Interviewer: The target is a bacterial DUF4242 domain-containing protein, and the binder is a 94-residue minibinder.

Target sequence: MPKYLIEREIPGAGKLTAEELRGISQQSCSVLNRLGPGIQWIQSYVTGDKVYCVYIAPNEALIRQHAEEGGFPANRISEVTAVIDPATAG

Starting design: SYFRIFRRHAERILREARDVISPGDDEFYREFREIERLLRKDPRLIFSSFLRFNGLLGRRVHDRDPEAAERISEAMAREFKRFFREVKEEEERQ

Predicted structure:
Amino acid sequence: MPKYLIEREIPGAGKLTAEELRGISQQSCSVLNRLGPGIQWIQSYVTGDKVYCVYIAPNEALIRQHAEEGGFPANRISEVTAVIDPATAG
Amino acid sequence: SYFRIFRRHAERILREARDVISPGDDEFYREFREIERLLRKDPRLIFSSFLRFNGLLGRRVHDRDPEAAERISEAMAREFKRFFREVKEEEERQ
Repeated sequence: MPKYLIEREIPGAGKLTAEELRGISQQSCSVLNRLGPGIQWIQSYVTGDKVYCVYIAPNEALIRQHAEEGGFPANRISEVTAVIDPATAG
Repeated sequence: SYFRIFRRHAERILREARDVISPGDDEFYREFREIERLLRKDPRLIFSSFLRFNGLLGRRVHDRDPEAAERISEAMAREFKRFFREVKEEEERQ
């Protein structure tokens, strides 16, 4: 099943508190439960004005549906074709 | 405007959550009004403001009435879809 990187432009995201992020995560999980087991949230990286999310899903349409139901922009969705790290060097 | 879109959808969710967040909940509404104040000053905060509202409400629902949490989460999801569409339509008018 494909992996996707989603870029979300959310001005002020870096000022979200841990408590706020916990509540947001709870809502995201609720939306994912409604969408079913075909979409899986792996992790997200919250920066100053942008959030980067990694998902496994059968297609881009399900990623967009999650964004619409969760109230998150999905400004760019890219299929991940490879993941590399220091171990890749050999 | 972005503020009117935010307020409309947040108020609809709050009506669904009346059994958990009463109109007299001074602490909740102090935080809610701060979100509104910041959004009025900077419309770019429209998505983070809705996320803040969700975090604020979702946490309190989880803590106070876990049995209501599924119902209120469904109301949040329904209103988020409408909110997202309206914000995108407003952006296109810009």

How does this design sit?

Designer: Mainly on its helices 3 and 4. From helix 3, Leu51 rests against the target's Ile10, Ile24 and Phe72, Phe47 meets target Pro73, and Arg52 and Arg59 form salt bridges with target Glu20 and Glu19. From helix 4, Ser73 and Met76 engage target Gln27, while Phe80 and Phe84 lie on target Gly71 and Pro73. All structures and outcomes here are computed, and none is measured.

Interviewer: Does the mutation R44V raise binding?

Designer: It doesn't; it is predicted to lower it. Arg44, in a binder loop, only grazes target Pro11, yet with valine the binder has no reliable placement. So faint a contact doesn't explain the loss. The starting design remains the current lead.

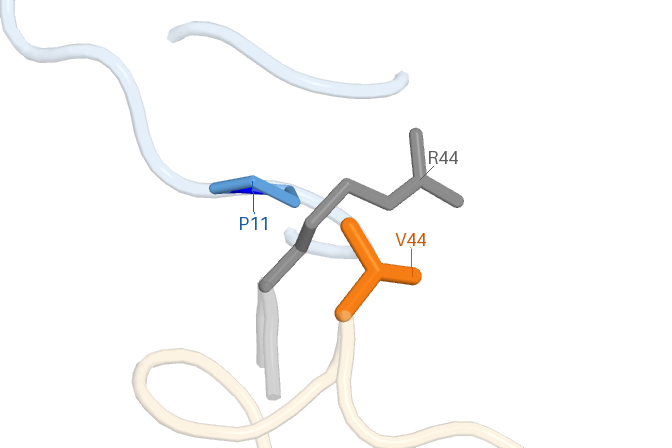
R44V beside target Pro11, with the old side chain gray, the new one orange and the target blue. The close-ups each come from a single predicted structure, whose polar contacts are dashed; the text goes by what most predictions agree on, which may be fewer bonds.

Interviewer: Quick check on L51G: gain, loss or wash?

Designer: A large predicted loss. Glycine removes the side chain that fills the hydrophobic patch at target Ile10, Ile24 and Phe72, and no dependable binding mode remains. That suggests Leu51 is an anchor, though glycine may also loosen helix 3. Leucine stays.

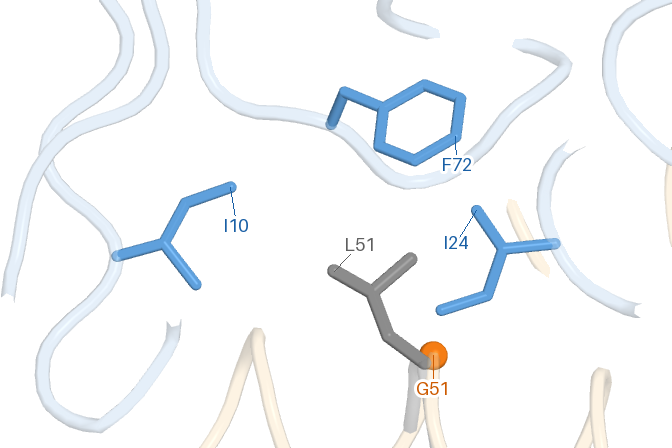
L51G laid onto the earlier design's pose, with target Ile10, Ile24 and Phe72.

Interviewer: What does S73A do to binding?

Designer: It impairs predicted binding, so serine stays. Binder Ser73 hydrogen-bonds to target Gln27 through both backbone and side chain, and with alanine the docking becomes uncertain. Alanine suits a helix well, so the missing hydroxyl is the likelier cause.

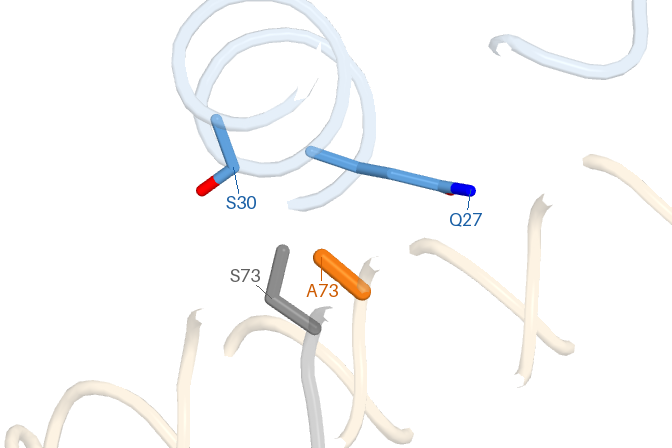
S73A with target Gln27 and Ser30.

Interviewer: Are Y29F, R44E and F47G together harmful or helpful?

Designer: Harmful, by the prediction, and none is kept. In the binder, Tyr29 on helix 2 has no steady contact, Arg44 brushes target Pro11, and Phe47 covers target Pro73. The variant can't be placed with confidence. Losing the ring or reversing the charge could matter, but this step doesn't separate them.

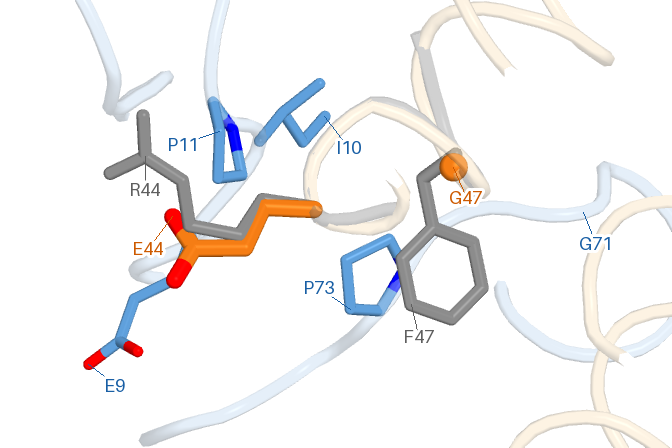
F47G and R44E laid onto the earlier design's pose, with target Glu9, Ile10, Pro11, Gly71 and Pro73.

Interviewer: Do L51Q, G58T and M76E raise binding?

Designer: They don't; predicted binding falls sharply, and all are dropped. Glutamine puts a polar group at the leucine's hydrophobic site, threonine adds bulk where binder Gly58 skims target Gln26, and glutamate replaces the methionine lying against target Gln27. No convincing pose emerges, and any of them could contribute.

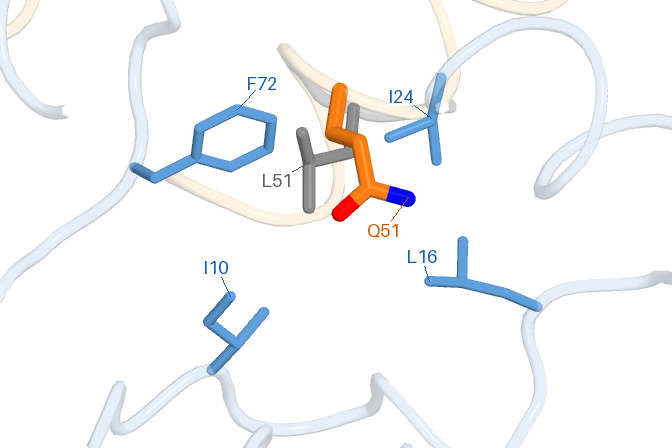
L51Q laid onto the earlier design's pose, with target Ile10, Leu16, Ile24 and Phe72.

Interviewer: R44Y: gain, loss or wash?

Designer: A predicted loss. The light touch on target Pro11 gives way to an uncertain placement, as it does with valine. Perhaps arginine's charge or flexibility suits this binder loop, but the contacts don't say. Arg44 stays.

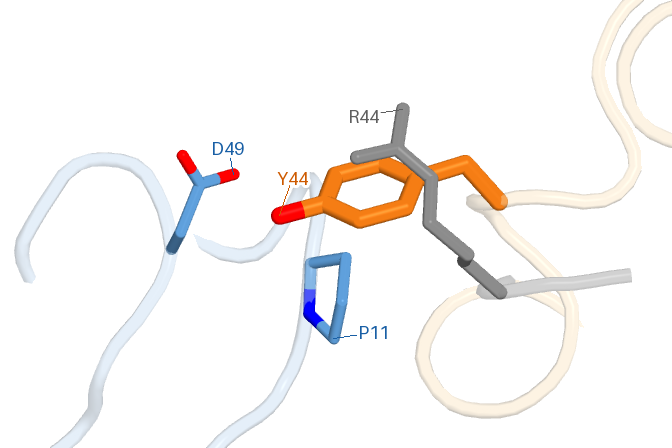
R44Y with target Pro11 and Asp49.

Interviewer: Explain what F47I does to binding.

Designer: It greatly enhances predicted binding. At this helix 3 position, phenylalanine rests on target Pro73; isoleucine keeps that contact and also reaches target Ile10. The smaller, branched side chain seems to fit this nonpolar surface better than a flat ring. The variant becomes the current lead.

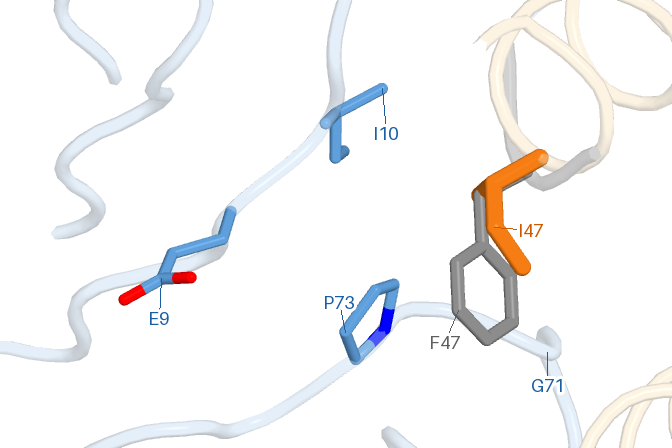
F47I with target Glu9, Ile10, Gly71 and Pro73.

Interviewer: Is the combination of L51V, G55Y and R59N harmful or helpful?

Designer: Very harmful, as modelled, and it is set aside. All lie on helix 3. Valine shortens the apparent anchor, and asparagine gives up the salt bridge to target Glu19. Binder Gly55 sits close to target Glu19, Glu20, Gly23 and Ile24, where tyrosine may have no room. The pose is unreliable, and no single mutation can be blamed.

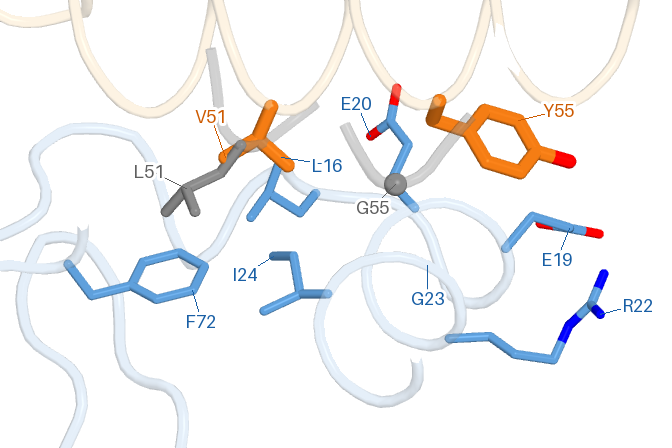
L51V and G55Y with target Leu16, Glu19, Glu20, Arg22, Gly23, Ile24 and Phe72.

Interviewer: Does R59A raise binding?

Designer: It does, by a large predicted margin. Binder Arg59 pairs with target Glu19 but also lies near the positive charge of target Arg22. Alanine still touches Glu19, with neither the salt bridge nor the repulsion. I infer that the arginine costs more than its salt bridge returns. R59A joins F47I in the current lead.

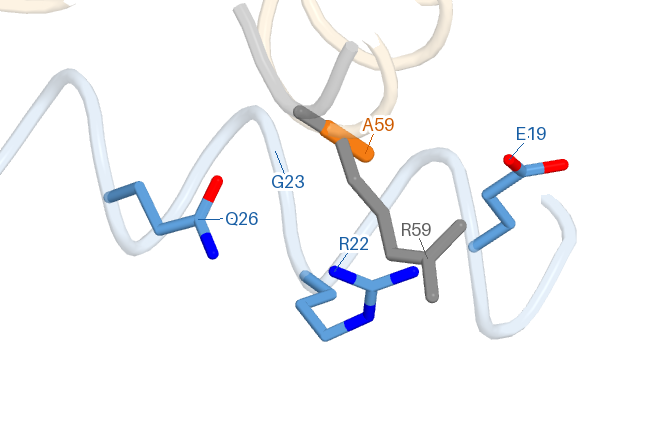
R59A with target Glu19, Arg22, Gly23 and Gln26.

Interviewer: Quick check on L38F: gain, loss or wash?

Designer: A predicted wash. Leu38, on binder helix 2, makes no lasting contact, whereas phenylalanine reaches target Lys15. Meanwhile binder Phe84 loses touch with target Phe72, which may cancel the benefit. The current lead is unchanged.

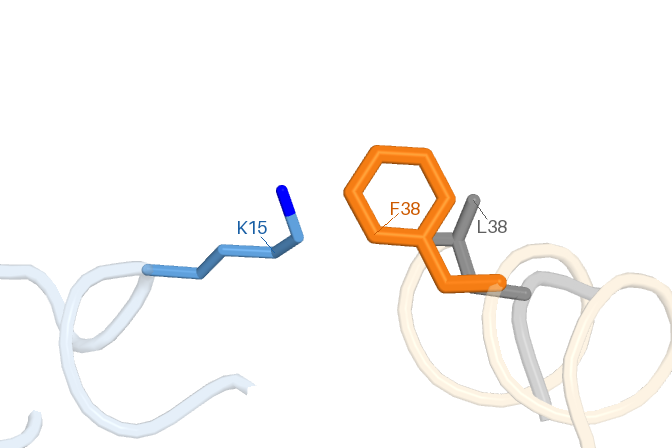
L38F with target Lys15.

Interviewer: What does F80N do?

Designer: It enhances predicted binding and is carried forward. Phe80, on binder helix 4, lies over target Gly70 and Gly71. Asparagine sits against target Glu69 and Gly71 and hydrogen-bonds to the Glu69 backbone. A target helix ends here, and the free carbonyls at such ends plausibly suit an amide. Elsewhere, binder Arg52 trades its contact with target Leu16 for a hydrogen bond to the target's Lys15 backbone.

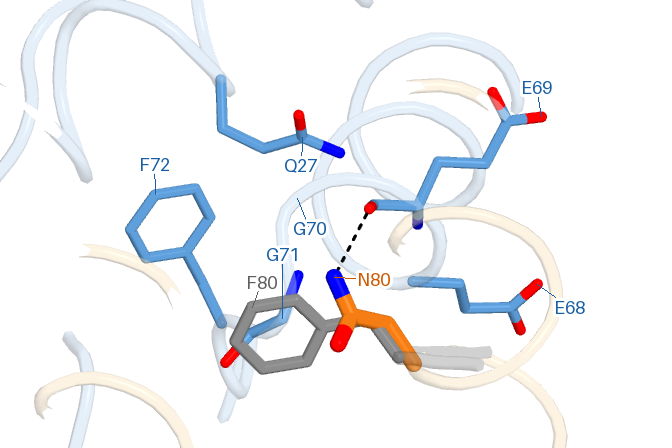
F80N with target Gln27 and Glu68 through Phe72.

Interviewer: On this background, is L38F harmful or helpful?

Designer: Neither, the prediction suggests. The ring again meets target Lys15. Binder Arg52 returns to target Leu16 but gives up its bond to the Lys15 backbone, and binder Ala59 picks up contact with target Glu19. It looks like an even exchange, so the current lead keeps leucine.

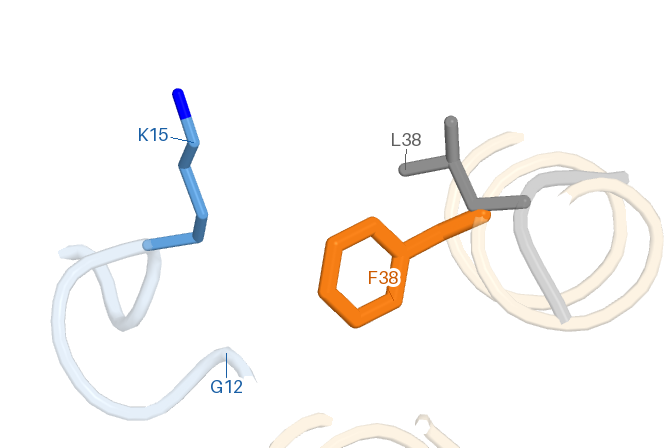
L38F with target Gly12 and Lys15.

Interviewer: Do D26K, L38F and F50M together raise binding?

Designer: They do in the prediction, and all enter the current lead. Position 26, on binder helix 2, has no steady contact before or after. Phe38 meets target Lys15, and Met50 on helix 3 reaches target Gly71, where Phe50 has no stable partner. Binder Asn80 adds a hydrogen bond to the target's Gly70 backbone, while Arg52 and Ala59 shift as in the previous step. Since L38F alone is neutral, the other mutations or the combination probably matter, but neither D26K nor F50M is isolated.

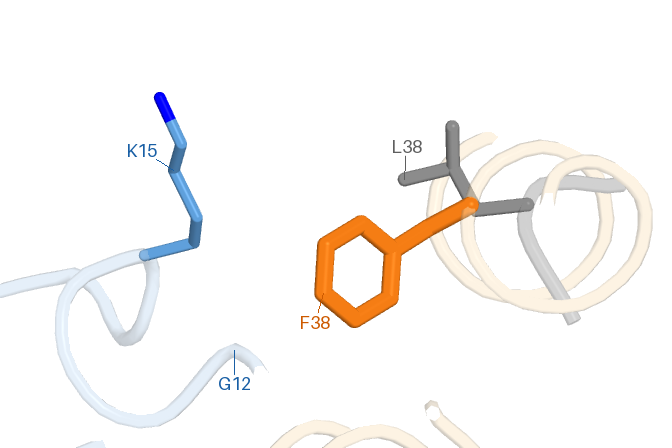
L38F with target Gly12 and Lys15.

Interviewer: H62Q: gain, loss or wash?

Designer: A wash, as computed. Histidine and glutamine both lie against target Gln26 from helix 3, so this contact seems not to need the ring. Histidine stays.

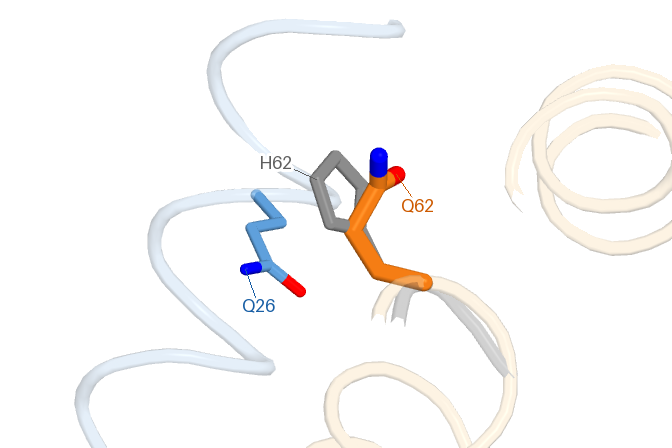
H62Q with target Gln26.

Interviewer: Explain what L51F does to binding.

Designer: It impairs predicted binding. Binder Leu51 now touches target Ile10, Ile24, Gly71 and Phe72, and phenylalanine keeps those and adds Pro73. But binder Asn80 loses its hydrogen bond and packing with target Glu69, and binder Phe84 leaves target Glu68. The larger ring may nudge helix 4 out of position, so leucine stays.

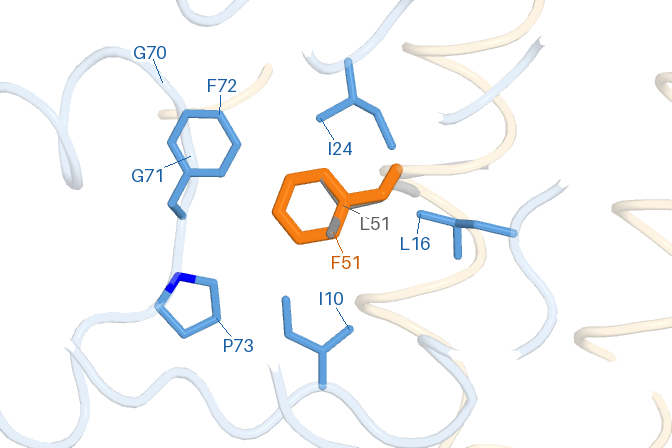
L51F with target Ile10, Leu16, Ile24 and Gly70 through Pro73.

Interviewer: Are F38E, A77S and F84M harmful or helpful?

Designer: Neither, going by the prediction, and they aren't kept. On binder helix 4, Ser77 retains alanine's contact with target Glu69 and adds hydrogen bonds to that residue's backbone and to target Gln27 and Arg34. However, Glu38 lets go of target Lys15, and Met84 holds target Gly71 and Pro73 but loses Glu68 and Phe72. Binder Asn80 gains packing on target Gly70, while binder Leu45, Leu51 and Ala59 lose target Pro11, Gly71 and Glu19, respectively. Gains and losses may balance.

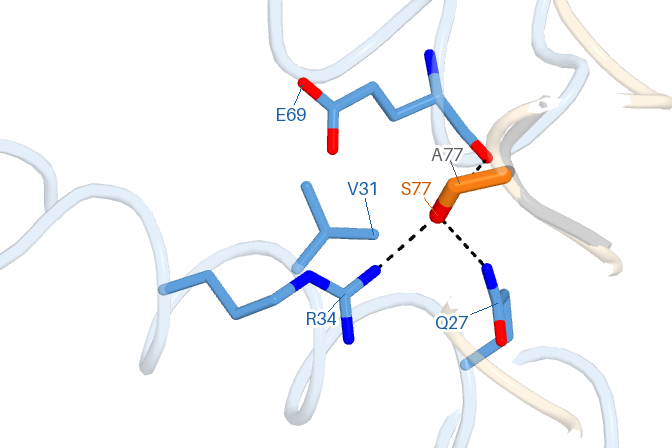
A77S with target Gln27, Val31, Arg34 and Glu69.

Interviewer: Which design ranks best overall?

Designer: The one carrying D26K, L38F, F47I, F50M, R59A and F80N. It has a confidently modelled interface and is predicted to bind far better than the start.

Its sequence: SYFRIFRRHAERILREARDVISPGDKEFYREFREIERFLRKDPRLIISSMLRFNGLLGARVHDRDPEAAERISEAMARENKRFFREVKEEEERQ

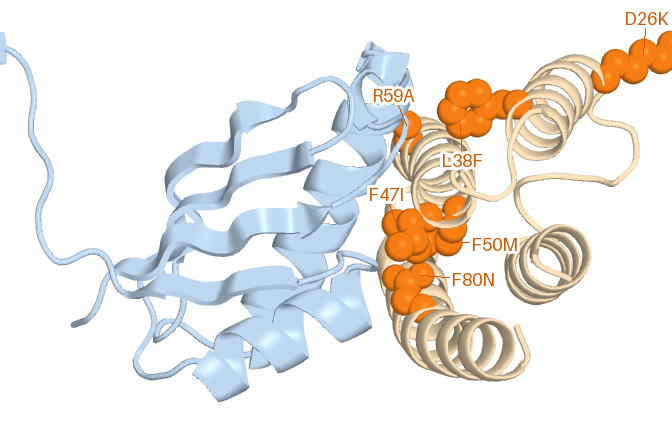
The whole final complex, with the target pale blue, the binder pale orange and side chains that differ from the start as orange spheres.

Interviewer: What does this target want from a binder?

Designer: The predictions favor medium-sized aliphatic side chains on its hydrophobic patch: binder Leu51 against target Ile10, Ile24 and Phe72, and Ile47 against target Ile10 and Pro73. On helix 4 they favor small hydrogen-bonding groups, with Ser73 at target Gln27 and Arg34, and Asn80 at the backbone of target Glu69 and Gly70. They prefer alanine to arginine at binder position 59 and, for unclear reasons, arginine at 44.

Around these, the best model pairs binder Arg52, Arg60, Asp63 and Glu70 with target Glu20, Glu19, Arg22 and Arg34, though no step tests those salt bridges. Binder positions 38 and 62 look tolerant.

The predictions argue against removing or enlarging the side chain at 51, dropping the hydroxyl at 73, and placing a positive charge beside target Arg22. Bulk at binder Gly55 or Gly58 is also suspect, but that evidence comes only from combined mutations.